# Antibody Fv mutations against a WRKY domain-containing protein

The target is a WRKY domain-containing protein from Pentapetalae.

Target sequence: MASSSDLGEIINAPAPELKEQRIILKTKSEVDVLDDGYKWRKYGKKMVKSSPYPRNYYKCSAYGCPVKKRVERDRDDPAYVITTYDGIHTHSVPT

Starting Fv, with heavy (H:) and light (L:) chains each numbered sequentially: VH: EVQLVESGGGLVQPGGSLRLSCATSGFTSDDYAMSWVRQAPGKGLVWIGEVKPEDNSTNYTPSLKDQFTISRDNAKNTLYLQMNSLRAEDTAVYYCTRFTVLDDENMVAVMLYWGQGTLVTVSS VL: DIQMTQSPSSLSASVGDRVTITCRASQDISKDLNWYQQKPGKAPKLLIYYANSLESGVPSRFSGSGSGTDFTFTISSLQPEDIATYYCQQSWFYPFTFGQGTKLEIK

Backbone model:
């Protein structure tokens, strides 16, 4: 299981109650989409007026898994990638 | 302005094949998931399947996957539905749709844009 | 597959009435539930997404609520132009599925 600390700095606290976990990573990276060990399928892209960089949206490929992620370059420091995870995986990291 | 226009519907005999087209404009096709949805006369909506952004991989309603193939030609801005071994119960209006991210915070995408549909009639 | 069950199948109401349609999912789908309106001979039109968010340009008399398995769609004051069939649709996981529809008529 790859931890979020192996991939970058967590910059928010997860919601505690009925809301699913949300984790925001900030990672210095030349690569736009980090390899976190899970398999992902892109389902969307959005151009945001406040940034020259698109937001890309992915859903975990594992059957029945609810996890989504949003990936974008940091507008203020483009050396960094901001990855936002929503949800908790229902399976371990695939081999 | 986003536009989706289906074509290729018509009368076909049972056991026949037909290819539907969905001409797209107003967006870059490769950036979006797109789907086919059908509706038999007087009946509800049935999702057939989708093609995903970038790699054009597909996913289908399992009961339909042996009969239908979805493909996309991004250079021609066209989504296709190949239908084989057609039966009377495949008579329906066929719609193409485009997914759109509407809720950035919750990462929500929905089938927002729809064509007007093309009618396929399977009759002996 | 996730089964979506709407109730009622059809409904007749007067202009100005409050109209309520329910949708039940066969498993927890969180808030990944959308509501579409379809008028005869037309493609479906998105009204509500993510259980309770109103699509741009949709009148405020339309609303949605619910999470998990039980969802409600409401028209606060029925108008003549609201004659249509209404569908719920889940986007939680493949295959995406629709409810069987609720046909709404004006008395």

All structures and effects described here are computed, and none is measured by experiment.

1. The variant changes H:tyrosine 32 to arginine in CDR-H1, and the predicted verdict is destabilizing for binding. H:Tyr32 only grazes target Lys45. The arginine hydrogen-bonds to that lysine's backbone, but the neighbouring H:Asp31 loses its salt bridge to Lys45. Adding positive charge beside a lysine probably costs more than the hydrogen bond returns.

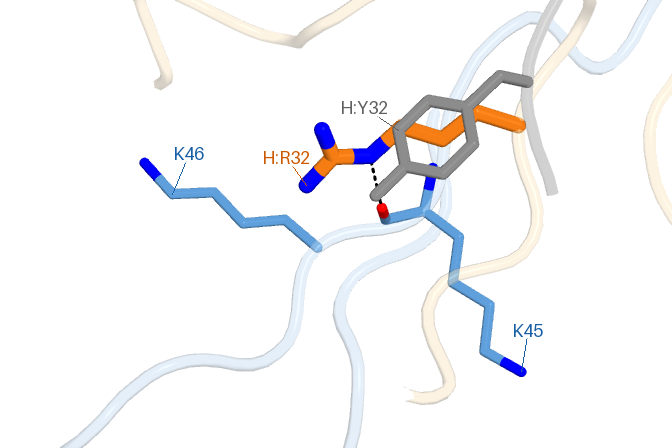
H:tyrosine 32 to arginine beside target Lys45 and Lys46, with the old side chain gray, the new one orange and target residues blue. Dashes in these pictures mark polar contacts in a single prediction; the discussion ignores those that don't recur across predictions.

2. Computationally, the binder carrying H:glutamate 54 to lysine in CDR-H2 binds less favorably than the current lead, still the starting design. The glutamate rests against target Lys42 and forms a salt bridge with it. Lysine puts a like charge there, presumably turning attraction into repulsion.

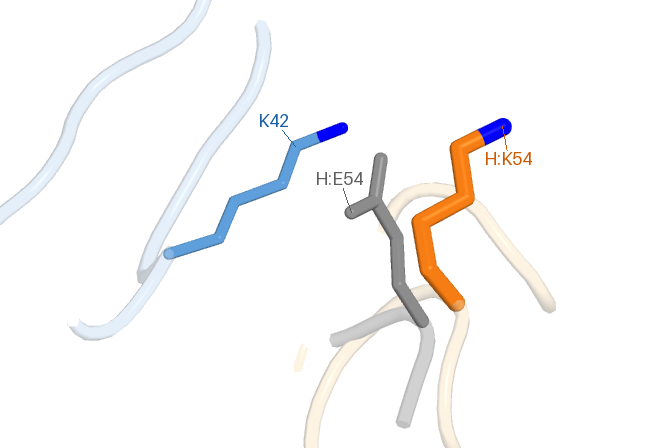
H:glutamate 54 to lysine, with target Lys42.

3. Between the current lead and the variant with L:aspartate 32 to serine in CDR-L1, the better predicted binder is the lead. The aspartate lightly touches target Lys68, while serine holds no steady contact. L:Phe93 and L:Tyr94 gain packing on target Pro66 and Lys59 respectively, and H:Val101 loses target Gly44. The acid may supply useful attraction to Lys68 even without close contact.

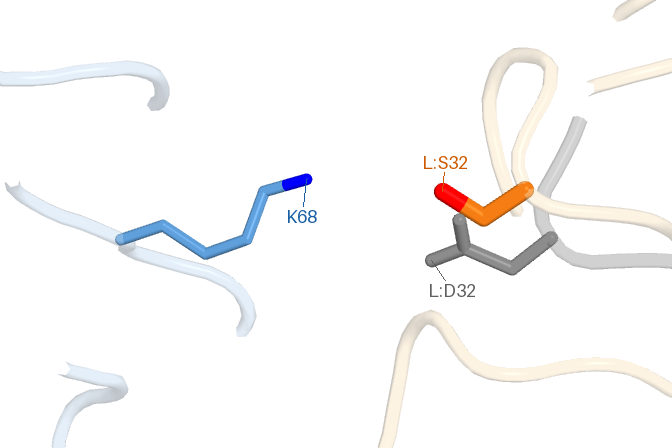
L:aspartate 32 to serine, with target Lys68.

4. Mutating H:leucine 102 to histidine in CDR-H3 is predicted to be neutral for binding. Leucine just brushes target Lys46 and histidine makes no lasting contact, so there seems little to lose here. A new salt bridge from H:Glu50 to target Arg41 brings no net benefit.

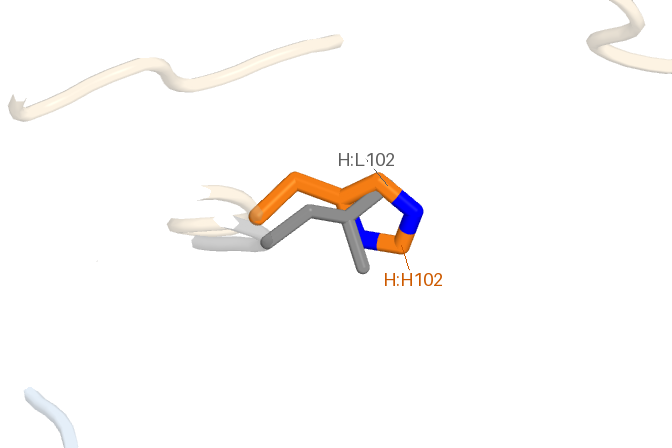
H:leucine 102 to histidine, with no target residue near enough to draw.

5. The change is H:aspartate 31 to glutamate in CDR-H1, and the computed verdict is neutral. Both acids lie against target Lys45 and form a salt bridge with it. The flexible lysine can apparently accommodate either length.

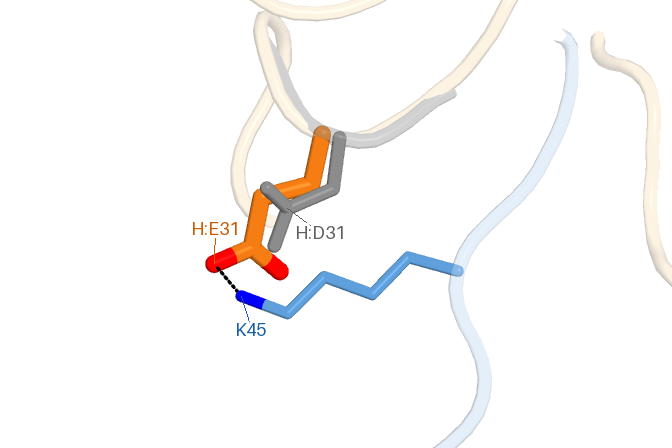
H:aspartate 31 to glutamate, with target Lys45.

6. With H:valine 101 to serine in CDR-H3, the binder is modelled to bind far less favorably than the current lead. Valine packs against target Gly44 and Tyr57, whereas the serine variant cannot be placed on the target with confidence. A small polar side chain probably fails to supply the nonpolar surface this spot needs.

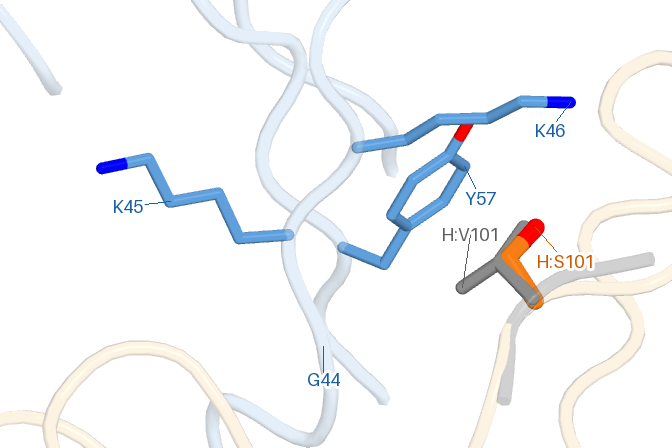
H:valine 101 to serine, with target Gly44, Lys45, Lys46 and Tyr57.

7. Of the current lead and the variant with H:aspartate 104 to tryptophan in CDR-H3, the lead is expected to bind better. The aspartate forms salt bridges with target Arg55 and Arg70 and hydrogen-bonds to Tyr57 and, through backbone, to Arg70. Tryptophan instead lies across target Gly44, Lys45, Lys46 and Tyr57. The binder shifts, H:Val101 loses its packing and H:Pro53 leaves target Tyr43, although H:Glu50 gains a salt bridge to target Arg41. Aromatic bulk appears a poor substitute for an acid among these arginines.

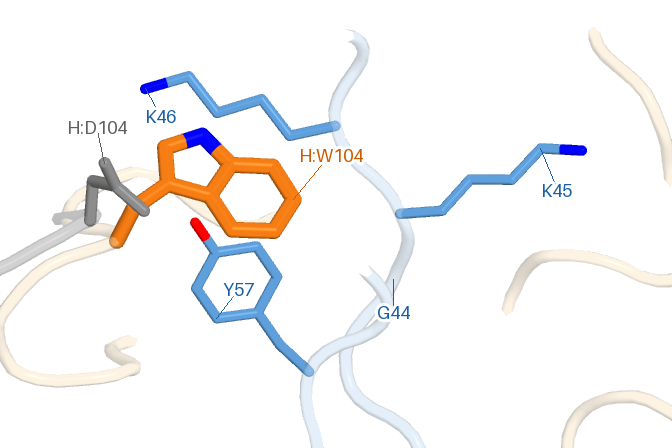
H:aspartate 104 to tryptophan, with the old binder laid onto the new pose, beside target Gly44, Lys45, Lys46 and Tyr57.

8. Changing H:asparagine 106 to tyrosine in CDR-H3 is predicted to leave binding about the same. Asparagine skims target Arg22 and Lys68, while tyrosine packs against Glu20 in a target loop. This contact may be too peripheral to matter.

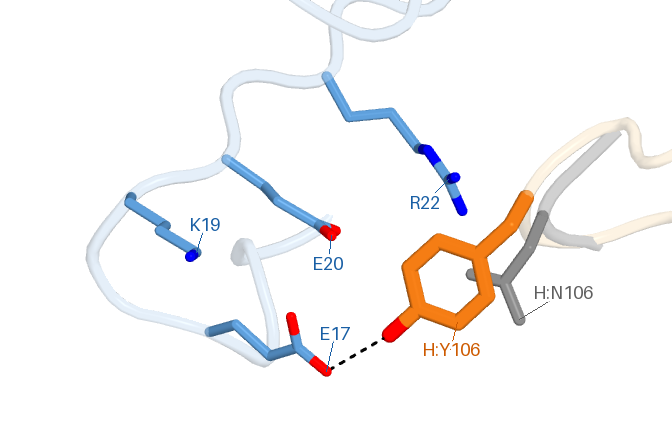
H:asparagine 106 to tyrosine, with target Glu17, Lys19, Glu20 and Arg22.

9. For H:methionine 107 to glutamate in CDR-H3, the predicted verdict is strongly destabilizing. Methionine nestles among target Tyr57, Lys68, Lys69, Arg70, Thr84 and Asp86, with backbone hydrogen bonds to Tyr43 and Lys68. Glutamate yields no reliable model of the complex. Despite the basic residues nearby, the site likely needs nonpolar packing, and a carboxylate would have to shed water close to Asp86.

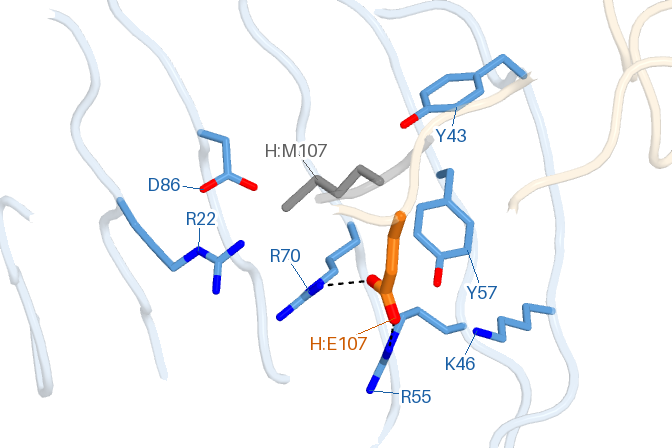
H:methionine 107 to glutamate, with target residues including Tyr43, Tyr57, Arg70 and Asp86.

10. Computationally, the binder carrying H:aspartate 104 to glutamate binds comparably to the current lead. Glutamate keeps the salt bridge to target Arg55 and the hydrogen bonds to Tyr57 and Arg70, but trades the Arg70 salt bridge for one with Lys46. H:Val101 also gains packing on Lys46. Taken with the tryptophan variant, this suggests that charge matters more than the exact partner.

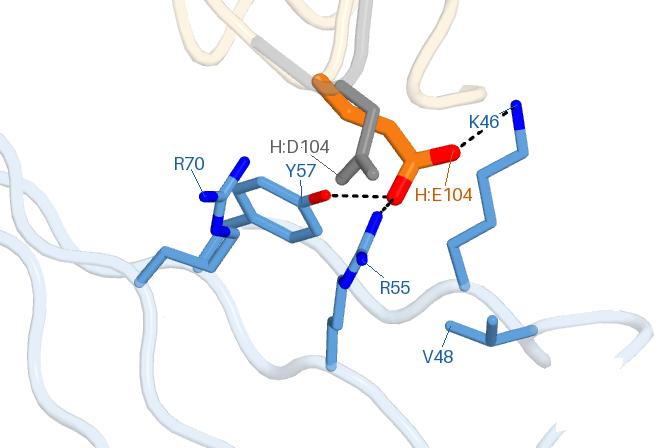
H:aspartate 104 to glutamate, with target Lys46, Arg55, Tyr57 and Arg70.

11. Between the current lead and the variant with H:proline 53 to valine in CDR-H2, the better predicted binder is the variant. Valine keeps proline's packing on target Lys42 and Tyr43 and extends it to Gly44, while H:Glu54 adds a salt bridge to target Lys45. Replacing the rigid ring may let the loop settle more closely along this strand. The variant becomes the current lead.

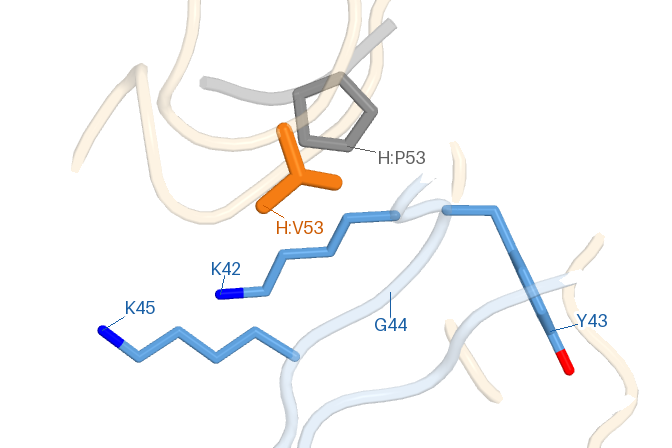
H:proline 53 to valine, with target Lys42, Tyr43, Gly44 and Lys45.

12. Applied to this lead, H:glutamate 54 to aspartate is predicted to be neutral. The shorter acid retains the packing on target Lys42 and the salt bridges to Lys42 and Lys45, so length seems unimportant here. The lead keeps glutamate.

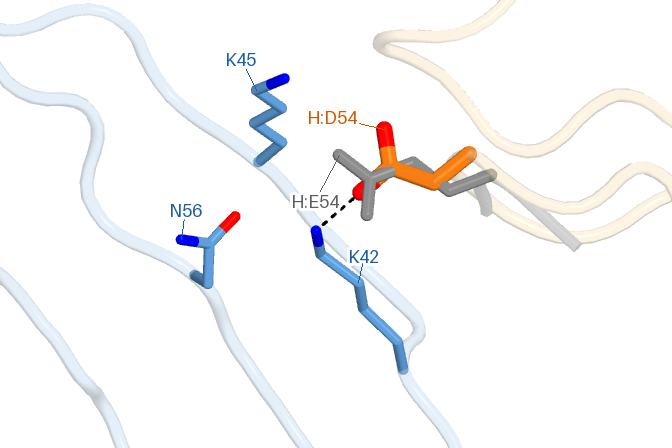
H:glutamate 54 to aspartate, with target Lys42, Lys45 and Asn56.

13. The variant changes L:tryptophan 92 to arginine in CDR-L3, and the computed verdict is destabilizing. Arginine preserves tryptophan's packing on target Pro66 and backbone hydrogen bond to Lys59, and adds a salt bridge to Glu20. However, the binder shifts. H:Ala33 gains target Tyr43 and L:Phe93 moves from target Tyr63 toward Gly64 and Pro66, while L:Tyr94 leaves target Arg41 and H:Glu54 loses its bridge to target Lys45. The new ion pair apparently does not repay this rearrangement.

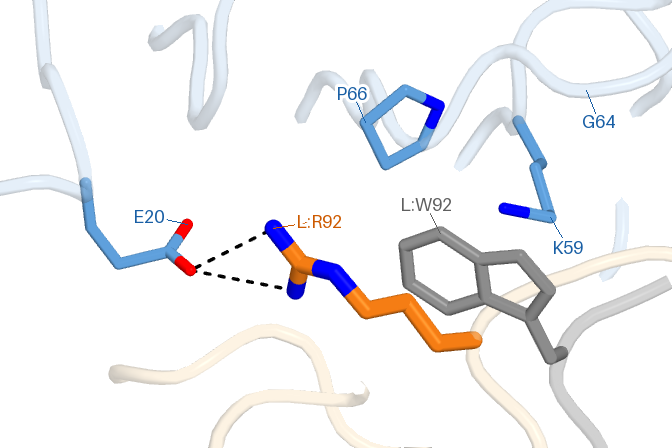
L:tryptophan 92 to arginine, with target Glu20, Lys59, Gly64 and Pro66.

14. With H:valine 101 to isoleucine, the binder is modelled to bind much as the current lead does. Valine in this lead packs against target Gly44, Lys46 and Tyr57, and isoleucine also reaches Tyr43. Given the serine result, a branched nonpolar side chain seems to be what counts, with no reward for the extra carbon.

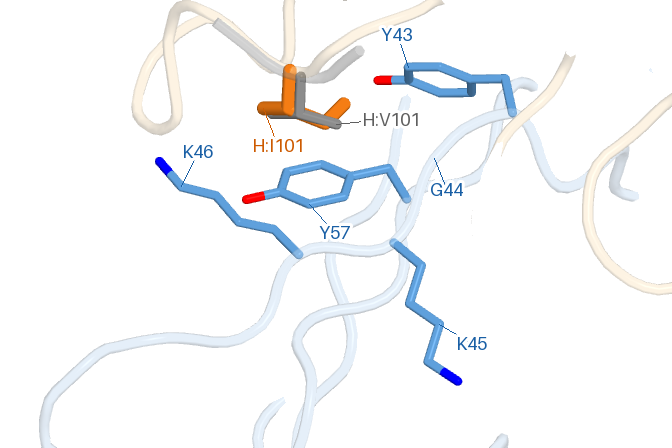
H:valine 101 to isoleucine, with target Tyr43, Gly44, Lys46 and Tyr57.

15. Of the current lead and the variant with H:lysine 52 to serine in CDR-H2, the variant is expected to bind better. Both side chains make only glancing contact with target Arg41 and Lys42, and the differences lie elsewhere. H:Val53 gains a backbone-to-backbone hydrogen bond with Lys42, H:Ser57 hydrogen-bonds to Arg41, and H:Ala33 packs on target Tyr43. Packing is lost from H:Asp31, H:Val101 and L:Phe93 on target Lys45, Gly44 and Tyr63 respectively. Removing a long cation probably eases the approach to this basic strand. The serine is carried forward with H:Val53.

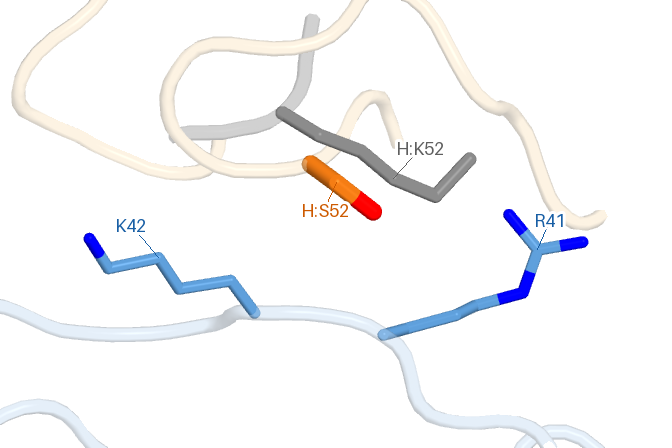
H:lysine 52 to serine, with target Arg41 and Lys42.

16. In the new lead, H:glutamate 54 to aspartate is again predicted to be neutral. Aspartate gives up packing on target Lys42 but holds the salt bridges to Lys42 and Lys45, and H:Val53 gains contact with Lys45. Charge again looks like the deciding feature.

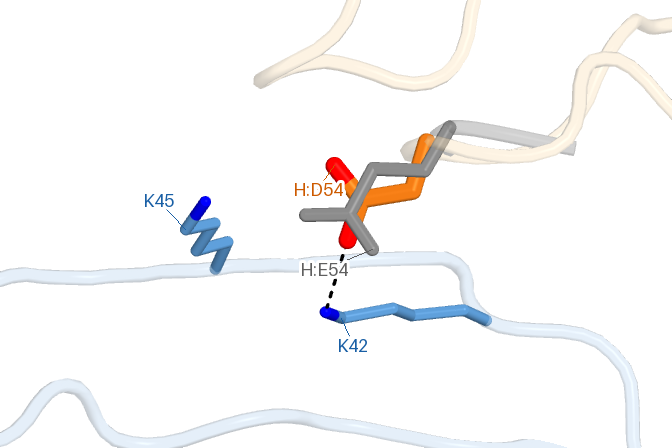
H:glutamate 54 to aspartate, with target Lys42 and Lys45.

17. For H:serine 57 to glycine in CDR-H2, the predicted verdict is destabilizing. A backbone hydrogen bond to target Arg41 replaces serine's side-chain bond. H:Asp31 and H:Ser52 gain packing, and H:Ala33 gains a backbone hydrogen bond with target Tyr43, but H:Val53 loses target Gly44 and H:Glu54 loses its bridge to target Lys45. Glycine's flexibility may loosen the loop's fit.

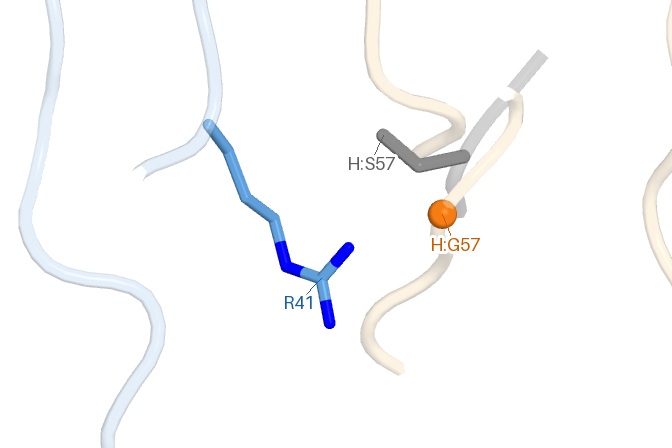
H:serine 57 to glycine, with target Arg41.

The best design overall carries H:proline 53 to valine and H:lysine 52 to serine. Its interface is modelled with confidence, and it is predicted to bind far better than the starting design.

Final sequence: VH: EVQLVESGGGLVQPGGSLRLSCATSGFTSDDYAMSWVRQAPGKGLVWIGEVSVEDNSTNYTPSLKDQFTISRDNAKNTLYLQMNSLRAEDTAVYYCTRFTVLDDENMVAVMLYWGQGTLVTVSS VL: DIQMTQSPSSLSASVGDRVTITCRASQDISKDLNWYQQKPGKAPKLLIYYANSLESGVPSRFSGSGSGTDFTFTISSLQPEDIATYYCQQSWFYPFTFGQGTKLEIK

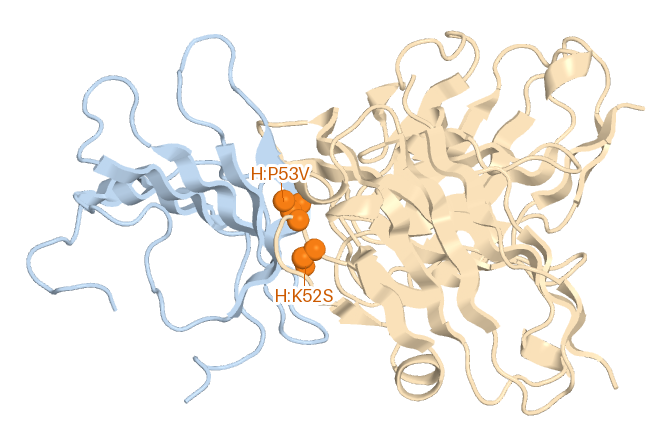
The final complex, with the target pale blue, the binder pale orange and the side chains that differ from the start as orange spheres.

The predictions favor a binder that combines nonpolar packing around target Tyr57 with acids facing the surrounding lysines and arginines. In CDR-H3, they favor methionine at H:107, valine or isoleucine at H:101, and either acid at H:104 near target Arg55. Along the target strand from Arg41 to Lys45, they favor serine at H:52 and H:57, valine at H:53, and either acid at H:54 and H:31. In the light chain, they favor keeping L:Asp32, which forms a salt bridge with target Lys68 in the final model, and L:Trp92 against target Pro66. H:102 and H:106 tolerate the substitutions tried.

The predictions argue most strongly against serine at H:101 and glutamate at H:107, and also against tryptophan at H:104 and glycine at H:57. Positive charge is best avoided on this basic face: every lysine or arginine introduced lowers predicted binding, even when it makes a new bond of its own.